# A minibinder interface with a bacterial DUF2188 protein

The target was a bacterial DUF2188 domain-containing protein, and the sequence used may represent a single domain of it.

Target sequence: MSWKPEVLVDGKWCANALVFATKEEAEQNARDLLMRWFVPTDSRAVESTDPVNYSYADRQLNRIEGVS

The site combined a helix with neighboring strands and loops, and the design directed at it was a 94-residue minibinder.

Starting binder sequence: SEEEKLSEEEKEALKERLLNQPKHVQLSPEAIALIKREELSRKEIEKLADELFNIAIKEDIEDMTNLSPKEKEKLKEKTRRKIYKVLEKIYLPQ

The predicted pose of the binder on its target:
Amino acid sequence: MSWKPEVLVDGKWCANALVFATKEEAEQNARDLLMRWFVPTDSRAVESTDPVNYSYADRQLNRIEGVS
Amino acid sequence: SEEEKLSEEEKEALKERLLNQPKHVQLSPEAIALIKREELSRKEIEKLADELFNIAIKEDIEDMTNLSPKEKEKLKEKTRRKIYKVLEKIYLPQ
Repeated sequence: MSWKPEVLVDGKWCANALVFATKEEAEQNARDLLMRWFVPTDSRAVESTDPVNYSYADRQLNRIEGVS
Repeated sequence: SEEEKLSEEEKEALKERLLNQPKHVQLSPEAIALIKREELSRKEIEKLADELFNIAIKEDIEDMTNLSPKEKEKLKEKTRRKIYKVLEKIYLPQ
């Protein structure tokens, strides 16, 4: 299970291509999107079945590479 | 909708919001200096608005998965205009 950040724009929840492993990461990222856009009025995290592609820790967005 | 007037508390909160960008969003030293000013000219506001739009918001909007290309362009224009309006409320006399 994965999580997507969304922001509320003119009554419509908008999502980008970011998918996180935890609800906390998605919520933090969505809130930061809200804070740098002045158009959205709310933020949330929603559950997803899409593969995780990014992490968001300490307000740093990092792409998940396939290599460790 | 809010009226155009902002309290001094609201202005300071917005300035802190502008400075408190995520770490992957790197504001130039010039943009940081402008944000910290009490007043900006309209030309300085345009410059700051363009940087805020280009660094953080333009690329986020381009990646939206549930918007058509037309909706993305409308959202970009709306966002650029809103940033400019917010900066006017903070930095120009009413």

The target helix supplied Asp32 through Trp37, followed by Phe38 and Val39 in a loop. Two stretches of strand and loop, Val7 to Ala17 and Tyr56 to Leu61, completed the site. All structures and effects on binding described here are computational predictions, plausible perhaps, but never measured. Each variant was compared with its parent, the best design up to that point.

## The binder's loops and helix 4

The first variant combined H24V and N66F. Binder His24 had rested against target Leu61, while binder Asn66 had hydrogen-bonded to the backbone of target Trp13 and Ala15 and, through its own backbone, to target Lys12. The variant ranked far lower and could not be placed reliably on the target. Losing the asparagine amide may have mattered, but neither replacement was tested alone.

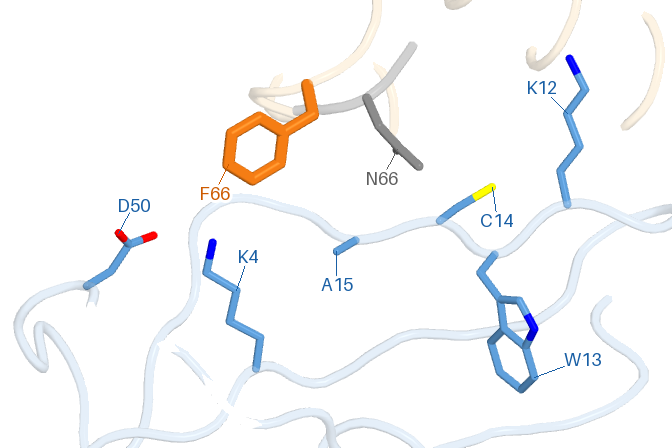
N66F is shown with target Lys12 to Ala15, with the old side chain in gray, the new one in orange and target residues in blue. These views use one predicted model apiece and draw its polar contacts as dashes; the text goes by what most predictions agree on, which may be fewer bonds.

The replacement N20D altered a loop asparagine whose side chain and backbone both hydrogen-bonded to target Arg59. It was predicted to be beneficial, and this variant became the parent. Asp20 kept the backbone bond and formed a salt bridge with the arginine, which also gained contact with binder Pro22. Aspartate probably helped by adding a complementary charge with almost no change in shape.

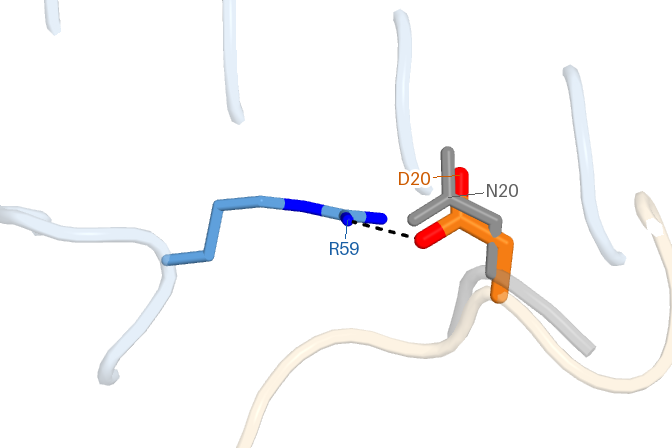
N20D is shown beside target Arg59.

In helix 4, T79S was paired with V86I. Binder Thr79 had both hydrogen-bonded to and leaned against target Trp37, and binder Val86 had touched target Phe38. The calculation favored the pair, and both were carried forward. Ser79 retained only the hydrogen bond, while Ile86 still met the phenylalanine. Serine may have eased crowding, or isoleucine may have covered the aromatic ring better; their contributions were not separated.

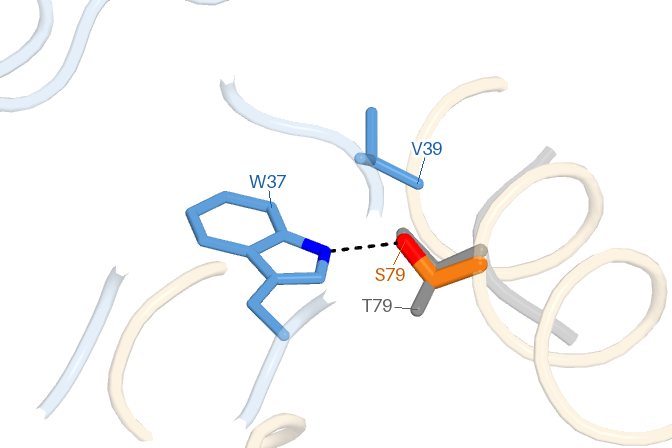
T79S is shown with target Trp37 and Val39.

## Around target Trp37 and the neighboring strands

The next variant carried I57L and M64F. Binder Ile57, in helix 3, had contacted target Trp37, and binder Met64, in the following loop, had lain against target Cys14, Ala15 and Trp37. This combination ranked far below the parent. Both positions kept their partners, with Leu57 adding target Arg36 and Phe64 adding target Asn16, but binder Asp60 lost its hydrogen bond to that asparagine. A rigid ring may have fitted less well than flexible methionine, although the leucine could also have contributed.

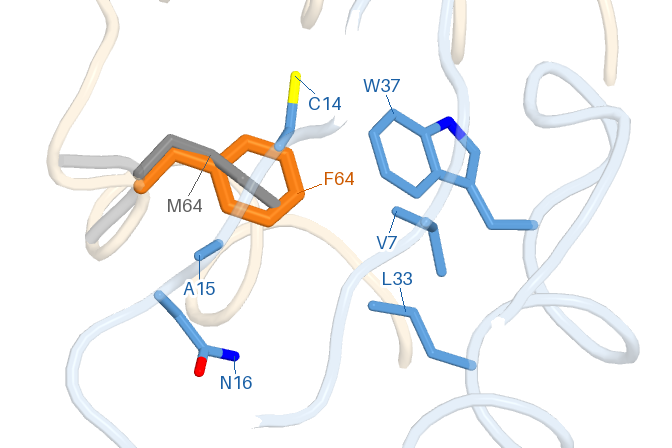
M64F is shown among target Cys14, Ala15, Asn16 and Trp37.

N66D and S79P were introduced together. In the parent, Asn66 touched target Lys12 and hydrogen-bonded to it and to the backbone of target Trp13, while Ser79 bonded to target Trp37. The pair was predicted to be strongly deleterious, and no dependable binding arrangement emerged. Either change could have been responsible: an aspartate side chain cannot donate hydrogen bonds as asparagine does, and proline both removes the hydroxyl and tends to disrupt helices.

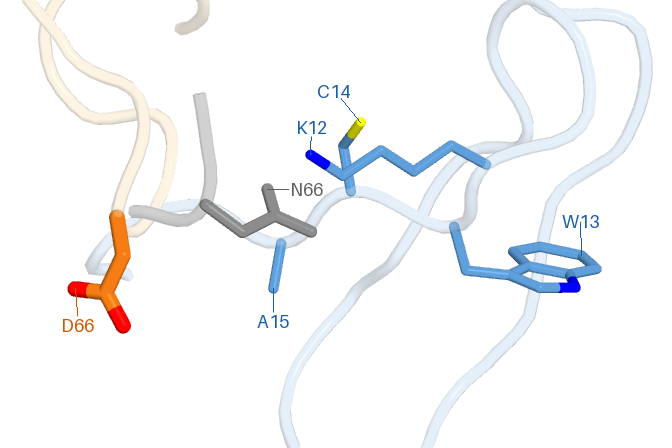
N66D is shown alongside target Lys12, Trp13, Cys14 and Ala15.

I57L was then made alone, changing only the branching of a side chain that met target Trp37. It ranked lower. Leu57 contacted target Arg36 as well as Trp37, but binder Met64 lost contact with target Ala15. Isoleucine's shape apparently suited this surface better. The penalty was smaller than for the double replacement, suggesting that M64F had added to that loss.

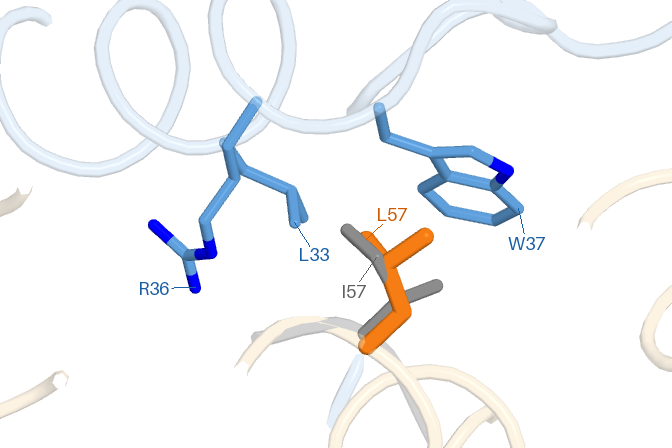
I57L is shown with target Leu33, Arg36 and Trp37.

K78F replaced a helix 4 lysine that formed a salt bridge with target Asp10 and touched target Val39. The calculation disfavored it. Phe78 preserved the valine contact but could not pair with the aspartate, and binder Lys82 lost contact with target Phe38. Lysine was probably preferable because it offered both a nonpolar stem and a charged tip.

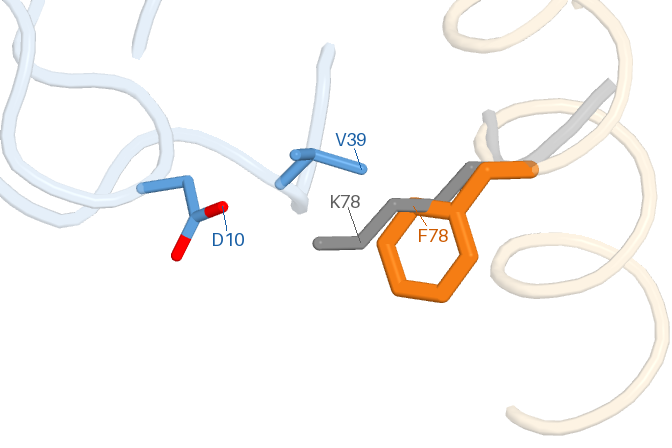
K78F is shown near target Asp10 and Val39.

## Target Arg59 and Phe38

P22E and K23Y changed adjacent loop residues. Binder Pro22 had contacted target Asp32 and Arg59. Binder Lys23 had formed a salt bridge with target Asp58 and a backbone-to-backbone hydrogen bond with target Arg59, while lying against that arginine and target Gln60. The variant ranked much lower. Glu22 found no consistent partner, Tyr23 only grazed the arginine, and binder positions 20, 24 and 25 also lost interactions. Despite gains elsewhere, removing the rigid proline and the charged lysine together seems to have unsettled the loop.

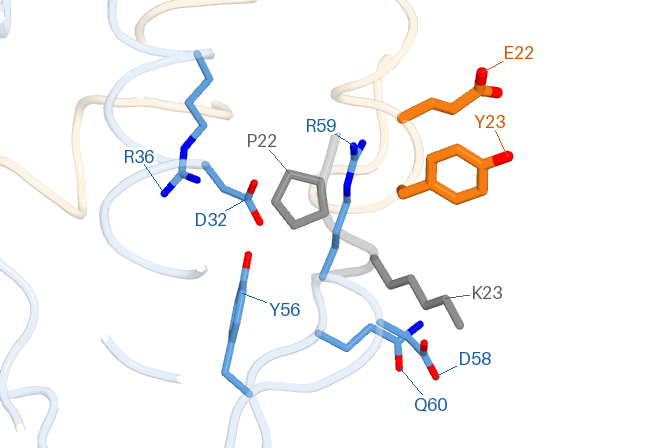
P22E and K23Y are shown with target Asp32, Asp58, Arg59 and Gln60.

D20Q put a longer, neutral side chain in place of the aspartate paired with target Arg59. The predicted effect was strongly deleterious. Gln20 made only marginal contact with the arginine, binder Pro22 and Lys23 no longer nestled against it, and the proline shifted from target Asp32 to Arg36. Since the original neutral asparagine had bonded here, length probably mattered as well as charge.

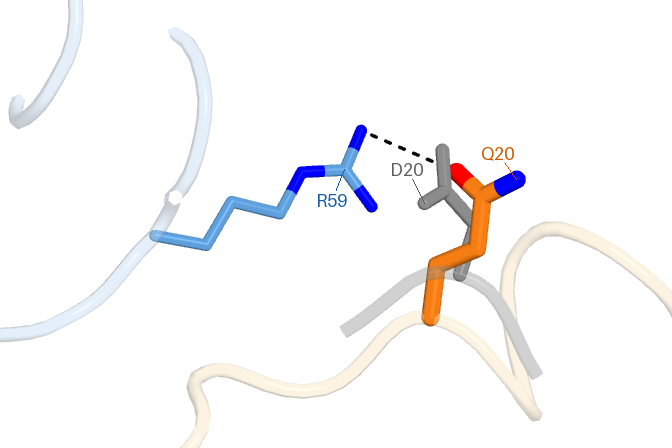
D20Q is shown beside target Arg59.

In helix 1, L14Y enlarged a residue that only brushed target Phe38. This variant ranked below the parent. Tyr14 made fuller contact with the ring, and binder Thr65 gained contact with target Asn16, so the contacts did not explain the result.

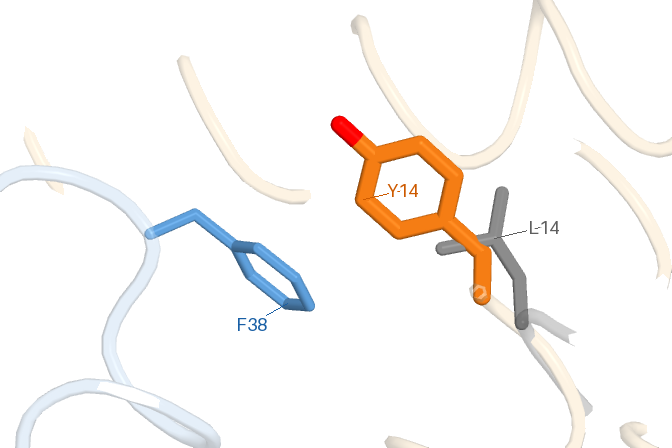
L14Y is shown next to target Phe38.

## Along the target helix and at Arg59

D60F replaced a helix 3 aspartate that hydrogen-bonded to target Asn16, touched target Leu33 and formed a salt bridge with target Arg36. It was disfavored by the calculation. Phe60 reached target Val7, Ala15, Asn16, Leu33 and Trp37, but the polar interactions disappeared. Binder Met64 also lost target Ala15 and Trp37, and binder Thr65 lost a hydrogen bond to that alanine. The broader nonpolar contact apparently did not compensate.

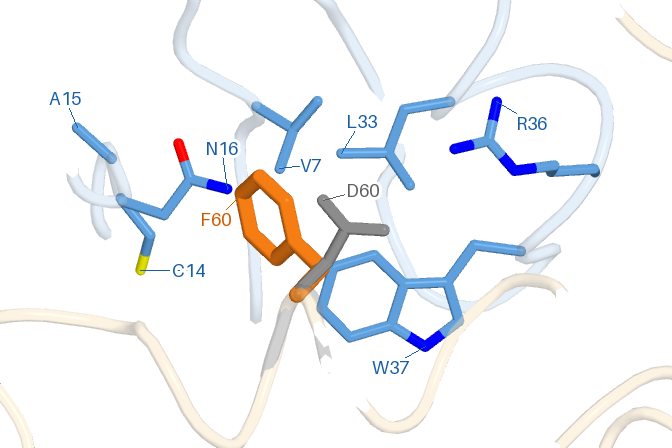
D60F is shown among target Val7, Ala15, Asn16, Leu33, Arg36 and Trp37.

A56F added a ring at a helix 3 position whose backbone hydrogen-bonded to target Arg36. It was predicted to be neutral and was not retained. Phe56 kept the bond and lay against the arginine, but the extra contact brought no evident advantage.

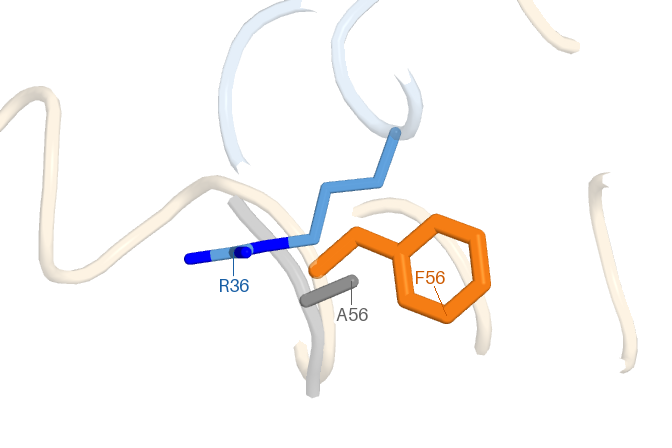
A56F is shown beside target Arg36.

R17S was combined with D20K. Binder Arg17 had hydrogen-bonded to the backbone of target Met35 and rested on target Met35 and Phe38, while binder Asp20 had paired with target Arg59. The calculation strongly disfavored this variant. Ser17 kept the hydrogen bond but lost the nonpolar contacts, and Lys20 placed a positive charge near the target arginine. Repulsion was a likely contributor, though it could not be separated from the shortening at position 17.

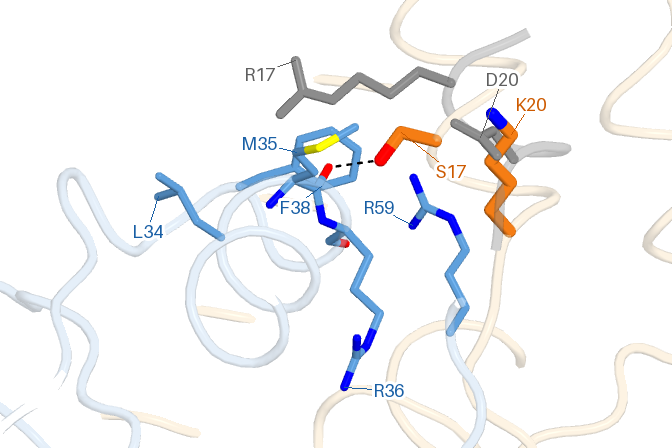
R17S and D20K are shown with target Met35, Phe38 and Arg59.

A56G removed the methyl group from the binder alanine whose backbone bonded to target Arg36. The variant ranked higher and became the parent. Gly56 kept the same bond, leaving the gain unexplained by contacts. Glycine usually destabilizes helices, but here it may have allowed a small backbone adjustment unavailable to either alanine or phenylalanine.

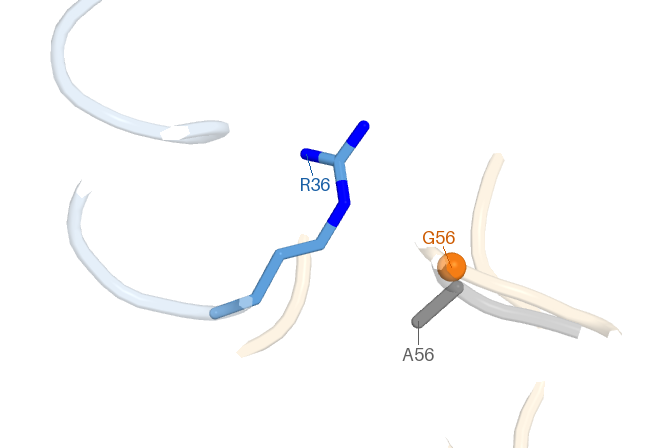
A56G is shown beside target Arg36.

I57L was tested in this new parent, where Ile57 still contacted target Trp37. It was again predicted to be deleterious. Leu57 touched target Arg36 and Trp37 as before, suggesting that the preference for isoleucine's branching persisted beside glycine.

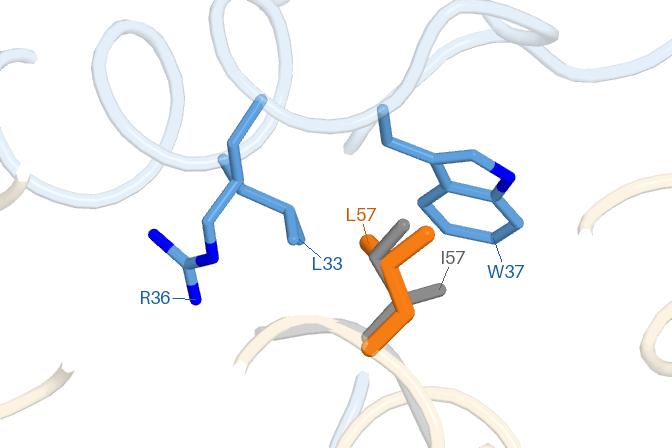
I57L is shown near target Leu33, Arg36 and Trp37.

One helical turn along, I61M replaced another binder isoleucine resting on target Trp37. The variant ranked lower. Met61 kept that contact, and binder Asn66 gained target Cys14, but binder Thr65 lost a hydrogen bond to target Ala15 and binder Leu67 parted from target Lys12. The longer, more flexible side chain may have shifted the adjoining loop.

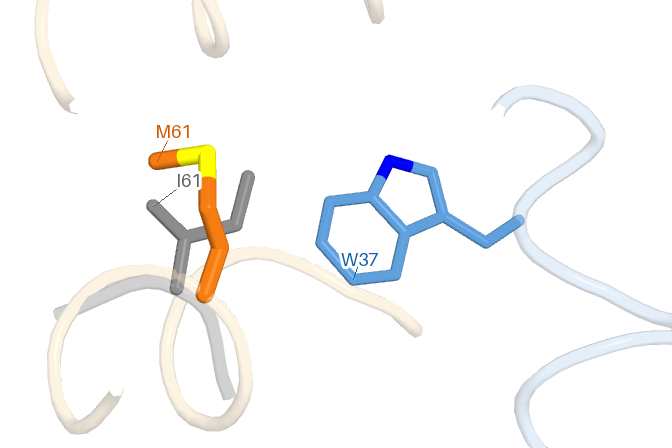
I61M is shown against target Trp37.

D20Q was also combined with Q21Y. Binder Asp20 had held target Arg59 through a salt bridge and a backbone hydrogen bond, whereas binder Gln21 had only skimmed target Arg36 and Arg59. The pair ranked far lower. Tyr21 settled against target Arg36, but Gln20 scarcely reached target Arg59, and binder Pro22 and Val25 lost their former contacts. D20Q alone had been strongly disfavored in the previous parent, so it probably accounted for much of the loss.

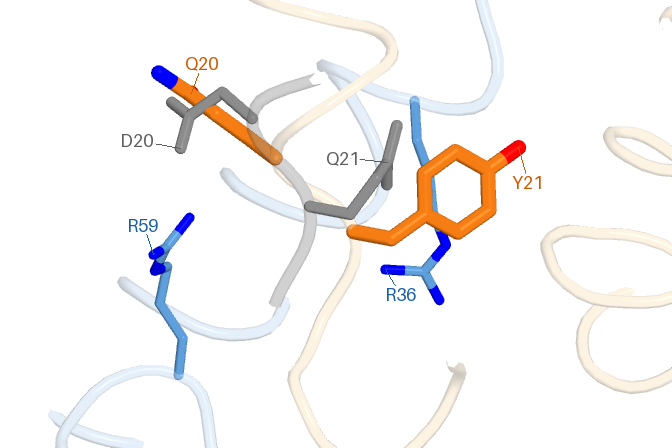
D20Q and Q21Y are shown with target Arg36 and Arg59.

## The interface as a whole

The best design carried N20D, A56G, T79S and V86I. It ranked far higher than the starting binder, and its interface was predicted with confidence.

Final binder sequence: SEEEKLSEEEKEALKERLLDQPKHVQLSPEAIALIKREELSRKEIEKLADELFNIGIKEDIEDMTNLSPKEKEKLKEKSRRKIYKILEKIYLPQ

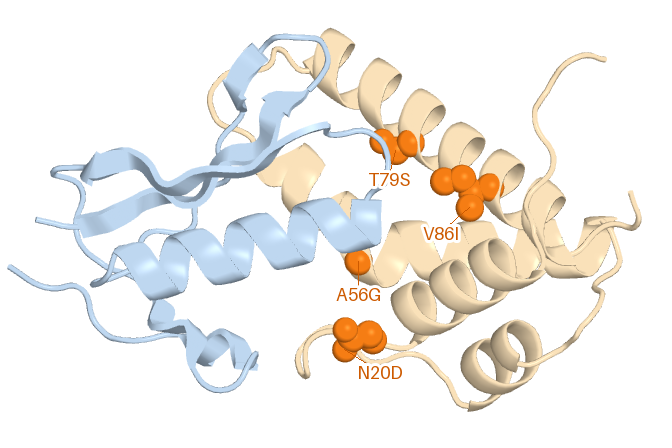
The final complex is shown with the target in pale blue, the binder in pale orange and the side chains that differ from the start as orange spheres.

The predictions favored a nonpolar center flanked by well-matched polar groups. Binder Ile57, Ile61, Met64 and Leu75 surrounded target Trp37, with binder Ser79 supplying a hydrogen bond, while binder Arg17, Leu18, Lys82 and Ile86 covered target Phe38. A short acidic side chain at binder position 20 suited target Arg59, and binder Lys23, Asp60 and Lys78 paired with target Asp58, Arg36 and Asp10, respectively. Binder Thr65 and Asn66 hydrogen-bonded to the target backbone, and glycine was the preferred residue among those tried at binder position 56.

The calculation disfavored longer neutral or positive residues at binder position 20, aromatic rings in place of the salt-bridging residues, and leucine at 57 or methionine at 61. Paired replacements involving binder Pro22, His24, Met64 or Asn66, including the one that put proline in helix 4, also ranked poorly. On this target, matching charge and shape was predicted to be more useful than adding bulk.